A minibinder against a WYL domain-containing protein

The starting design was a 63-residue minibinder that lay with two helices against a WYL domain-containing protein from Candidatus Nitrososphaera evergladensis. All structures and binding effects described here were computed, not measured.

Target: MAYVYHSIDEIIRAAIVSKNIIEFSYHNHDRIAEPHVYGIHNGRKQLLVYQIGGQSSSGNIPGWRRVNVDEMTSARITTQTFAGPRHYPSGQHGSFDEILAVVTYRDEIAE

Starting design: ESPITREIRRMAKEVDDLQKAIEKEIAKAEKEGDEKRLAILFKMLFDAQDLESDLPRAEAAAQ

The binder's first helix rested on a target loop at Ser58 and Asn60. Its second helix set Leu38, Phe42 and Phe46 against a patch formed by the target's Leu48, Trp64, Arg66, Tyr88 and Pro89, then continued with polar contacts from Gln49, Asp50, Ser53 and Arg57. Each variant was compared with the incumbent, the best design so far. Mutations always refer to the binder.

The first variant combined E23N and L45F. Glu23 had hydrogen-bonded to the target's Asn60, and Leu45 had grazed its Trp64. Introducing the pair was predicted to lower binding. Phe45 packed against the target's Trp64 and Arg65, but Asn23 lost the hydrogen bond. Either mutation could have been responsible.

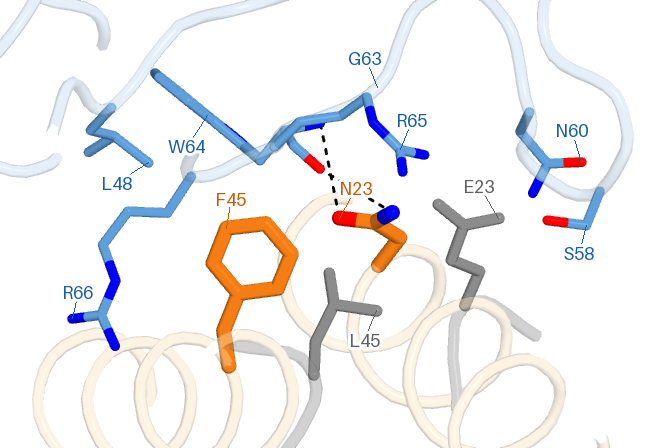
E23N and L45F near the target's Asn60, Trp64 and Arg65, with old side chains gray, new ones orange and target residues blue. Only one of the repeated predictions is pictured each time, with dashes for its possible hydrogen bonds; only those that persist from model to model count as bonds in the text.

E23Q came with E52L, altering the Asn60 contact and a glutamate that brushed the target's Ser57. The modelled complex was greatly destabilized. No reliable pose emerged, leaving the cause open.

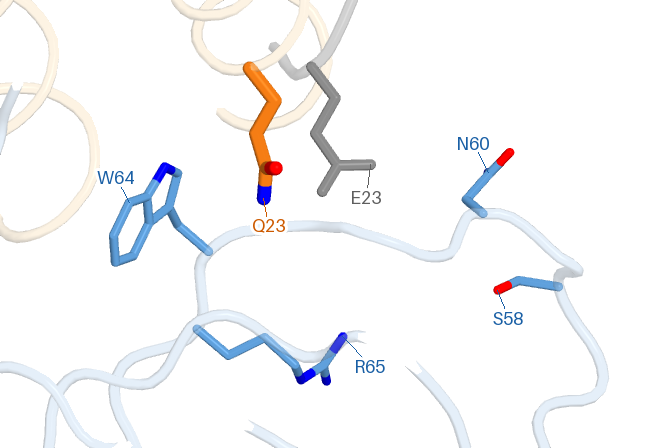
E23Q near the target's Asn60 and Trp64.

L38F enlarged a leucine that lay against the target's Tyr88. It was expected to weaken the complex severely. The binder could not be placed with confidence; perhaps the rigid ring did not fit.

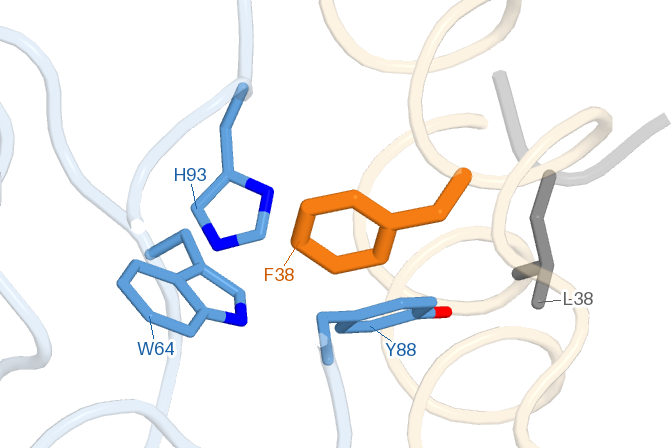
L38F near the target's Tyr88.

E23R reversed the charge of the glutamate bonded to the target's Asn60. The predicted interaction was undermined. Arg23 hydrogen-bonded to the backbone of the target's Trp64 but sat near its Arg65, where repulsion may have outweighed the new bond.

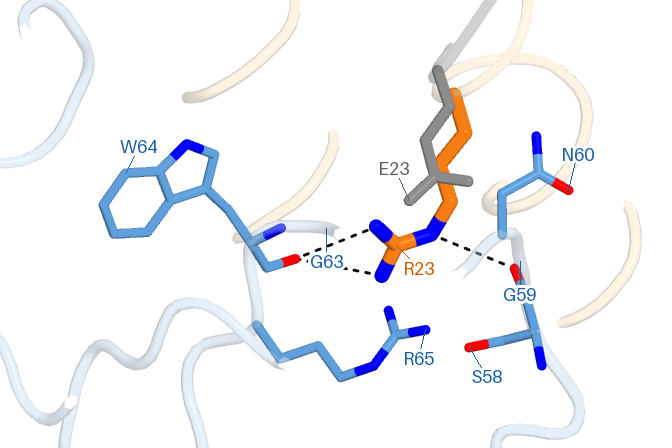
E23R near the target's Trp64 and Arg65.

F42L shrank a side chain that touched the target's Trp64, Tyr88 and Pro89. Introducing it lowered predicted binding. Leucine reached only Trp64, and the binder's Asp50 lost its salt bridge to the target's Arg66. The broad ring was probably needed to span the patch.

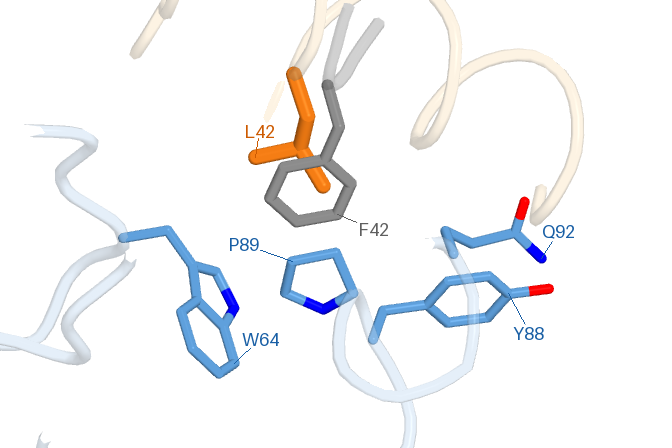
F42L near the target's Trp64, Tyr88 and Pro89.

E23N alone shortened the side chain bonded to the target's Asn60. It left the modelled complex about as stable, and the incumbent stayed. Asn23 hardly met the loop, but the binder's Lys20 and Glu52 gained polar contacts that may have compensated. This cast suspicion on L45F in the first variant.

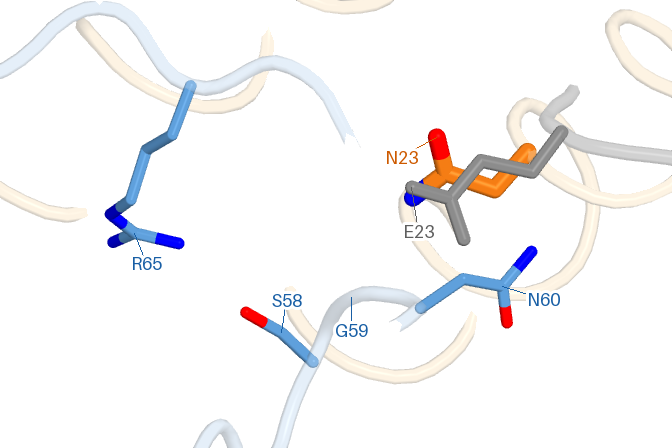
E23N near the target's Ser58 and Asn60.

D16A and E23Y replaced an aspartate that skimmed the target's Ser57 and the glutamate at its Asn60. Together they were expected to strengthen the complex, and this variant became the incumbent. Ala16 packed against Ser57, while Tyr23 lay on Asn60 and hydrogen-bonded to the target's Trp64 backbone. Either or both could have helped.

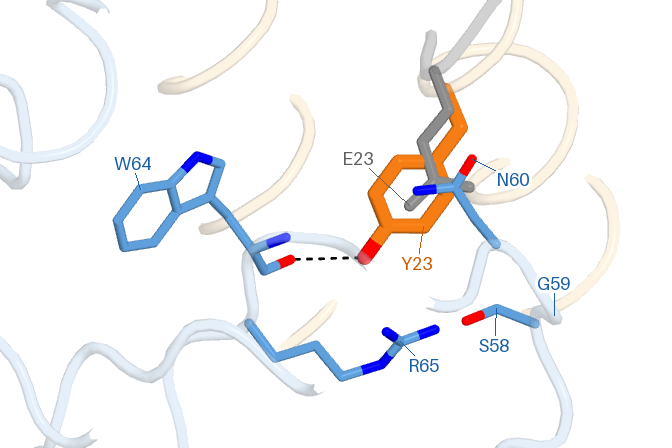
E23Y near the target's Asn60 and Trp64.

L45N was paired with R57V. Leu45 had lightly touched the target's Trp64, and Arg57, although near its Arg44, had formed salt bridges with its Asp70 and Glu71. The predicted interaction was badly undermined, with no dependable pose. Losing the bridges or making a hydrophobic position polar could each explain it.

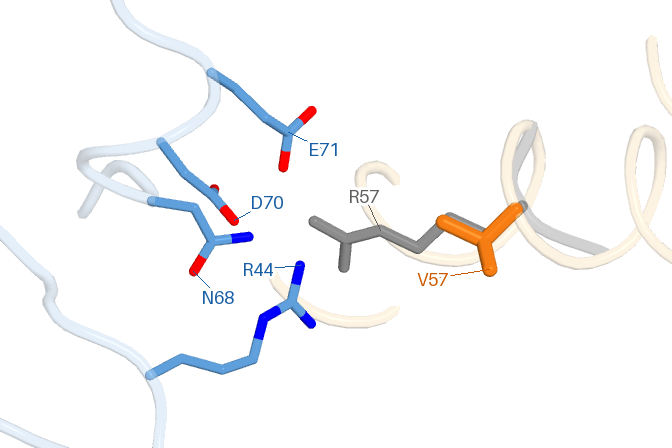
R57V near the target's Arg44, Asp70 and Glu71.

Y23S removed the ring that lay on the target's Asn60 and bonded to its Trp64 backbone. Introducing serine sharply lowered predicted binding. It scarcely reached Asn60, suggesting that tyrosine's length mattered in this incumbent.

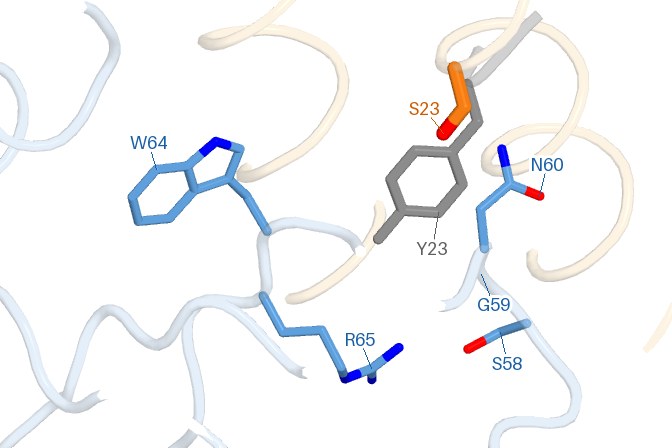
Y23S near the target's Asn60 and Trp64.

S53D put a charge on a serine that, in the incumbent, hydrogen-bonded to the target's Tyr26, His27, Asn68 and Glu71. It destabilized the modelled complex. Aspartate gained a salt bridge to the target's Arg65 but lost Asn68 and Glu71. A small, neutral hydroxyl, able to donate a bond to Glu71, probably suited the site better.

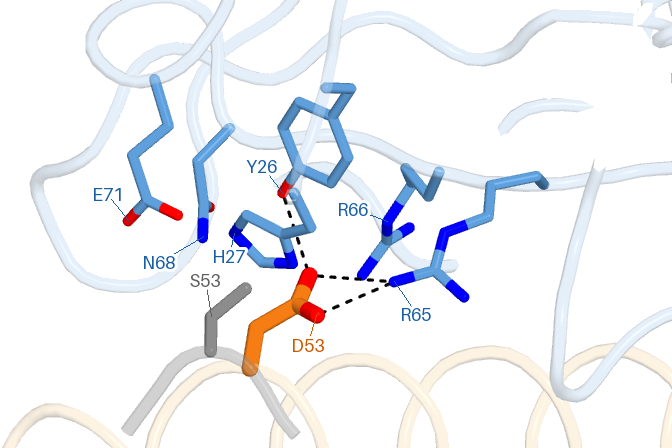
S53D near the target's Tyr26, His27, Arg65 and Glu71.

E30L changed a first-helix residue with no consistent target contact. It was expected to weaken the complex greatly. Leucine also stayed clear of the target, and the binder's Tyr23 gained a hydrogen bond to the target's Arg65, so the contacts did not explain the loss.

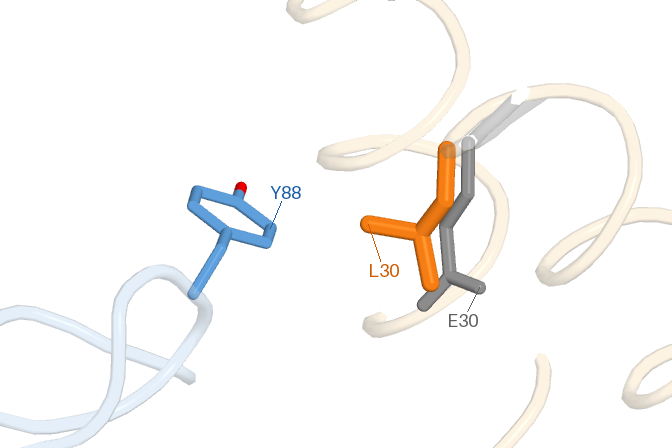
E30L with the target's Tyr88.

Y23I substituted a branched aliphatic side chain for the tyrosine touching the target's Asn60 and Trp64. The computed interaction was undermined. Isoleucine packed against the target's Gly59 and Asn60 but could not make the backbone hydrogen bond. It fared less badly than serine, suggesting that both packing and tyrosine's hydroxyl contributed.

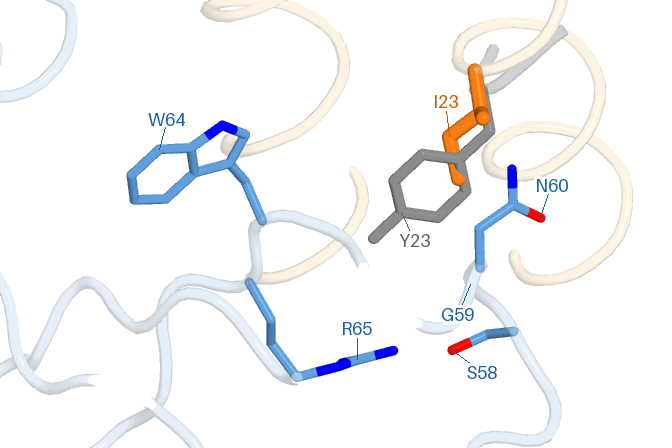
Y23I near the target's Gly59, Asn60 and Trp64.

A16T enlarged the alanine resting on the target's Ser57. Introducing it raised predicted binding, and it joined Tyr23 in a new incumbent. Threonine touched both Ser57 and Ser58, probably fitting the loop more closely.

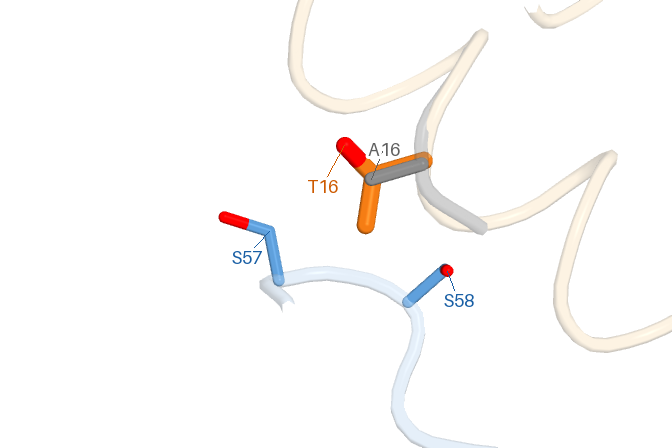
A16T near the target's Ser57 and Ser58.

P56F replaced a second-helix proline that had no lasting target contact. It stabilized the modelled complex and was carried forward. Phe56 packed against the target's His27, and the binder's Arg57 gained packing with the target's Glu71, although Ser53 on the binder lost its bond to the target's Tyr26. The ring likely extended the interface, and removing proline may also have steadied the helix.

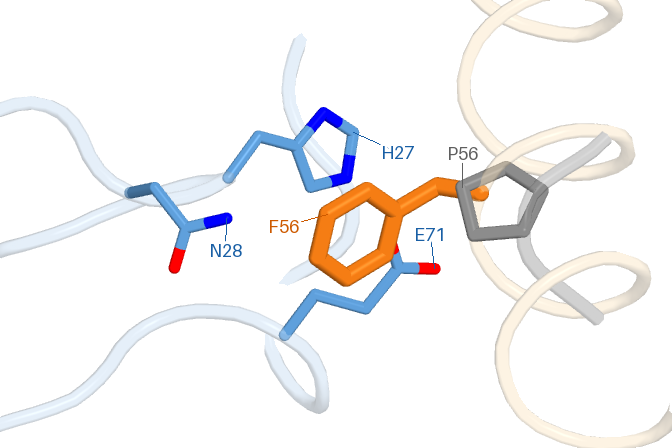
P56F near the target's His27 and Glu71.

L38M and F56S changed the residues lying on the target's Tyr88 and His27, respectively. The pair was expected to weaken the complex. Methionine kept the Tyr88 contact while serine only grazed His27, making the lost ring the likelier cause, though neither mutation was tested alone.

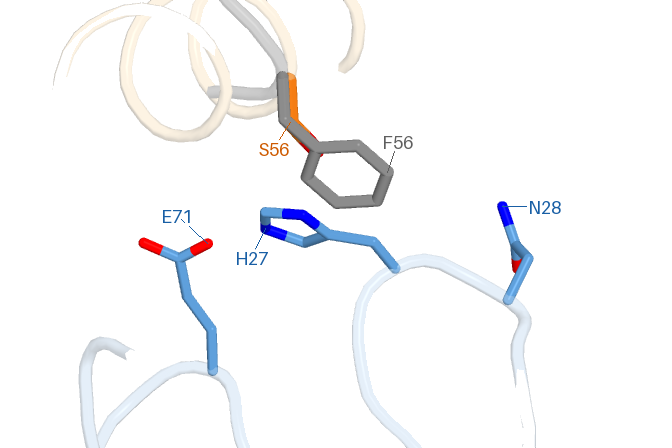
F56S near the target's His27.

F46R replaced a ring nestled against the target's Leu48, Arg66 and Pro89. The predicted interaction was undermined. The binder adopted a different pose in which Arg46 had no steady partner. A positive charge was probably unwelcome on a largely hydrophobic patch beside Arg66.

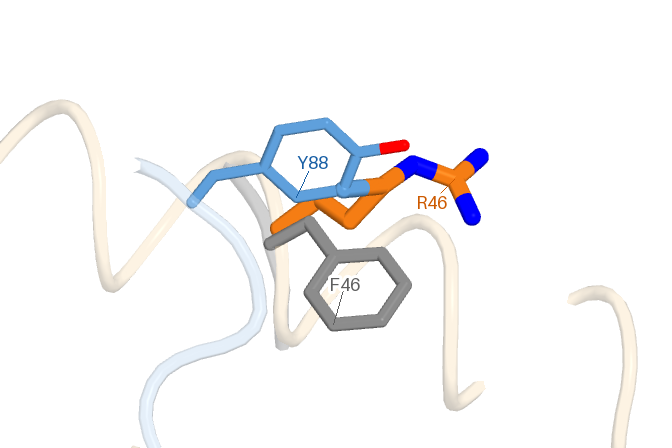
F46R with the target's Tyr88, showing the old binder laid onto the new pose.

S53F put a large ring in place of the serine bonded to the target's Asn68 and Glu71. Introducing it greatly lowered predicted binding. Phe53 leaned on Asn68 without either hydrogen bond, and the binder's Gln49 stopped packing against the target's Arg65. As with aspartate, the site seemed to prefer a small hydroxyl.

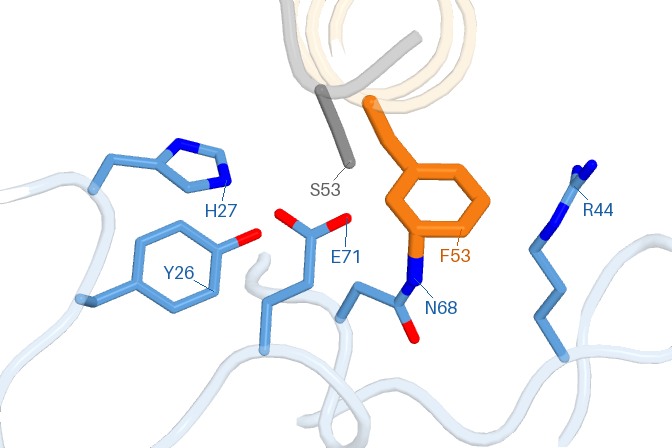
S53F near the target's Asn68 and Glu71.

The best design overall carried D16T (by way of alanine), E23Y and P56F. It was predicted to bind far better than the start, with a confidently modelled interface.

Final design: ESPITREIRRMAKEVTDLQKAIYKEIAKAEKEGDEKRLAILFKMLFDAQDLESDLFRAEAAAQ

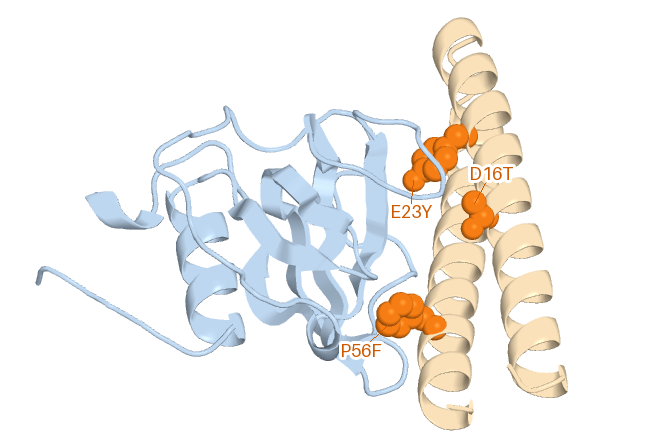
The final complex, with the target pale blue, the binder pale orange and side chains that differ from the start as orange spheres.

The predictions favored a hydrophobic center on the binder's second helix, with Phe42 and Phe46 covering the target's patch from Leu48 and Trp64 to Tyr88 and Pro89, and Leu38 at its edge. Farther along, they favored a small hydroxyl at position 53 for the target's Asn68 and Glu71, and an aromatic ring at 56 for its His27. The binder's Gln49, Asp50, Asp54 and Arg57 supplied polar contacts to the target's Arg66, Arg44 and Glu71, though none was tested alone. On the first helix, the predictions favored threonine at 16 against the target's Ser57 and Ser58, and tyrosine at 23 to cover Asn60 and reach the Trp64 backbone.

They disfavored positive charge at binder positions 23 and 46, smaller replacements for Tyr23 or Phe42, a ring at 38, and a ring or an acid at 53. Less certainly, they argued for keeping Leu45. Leucine in place of Glu30 was also strongly disfavored, although that position made no steady contact with the target.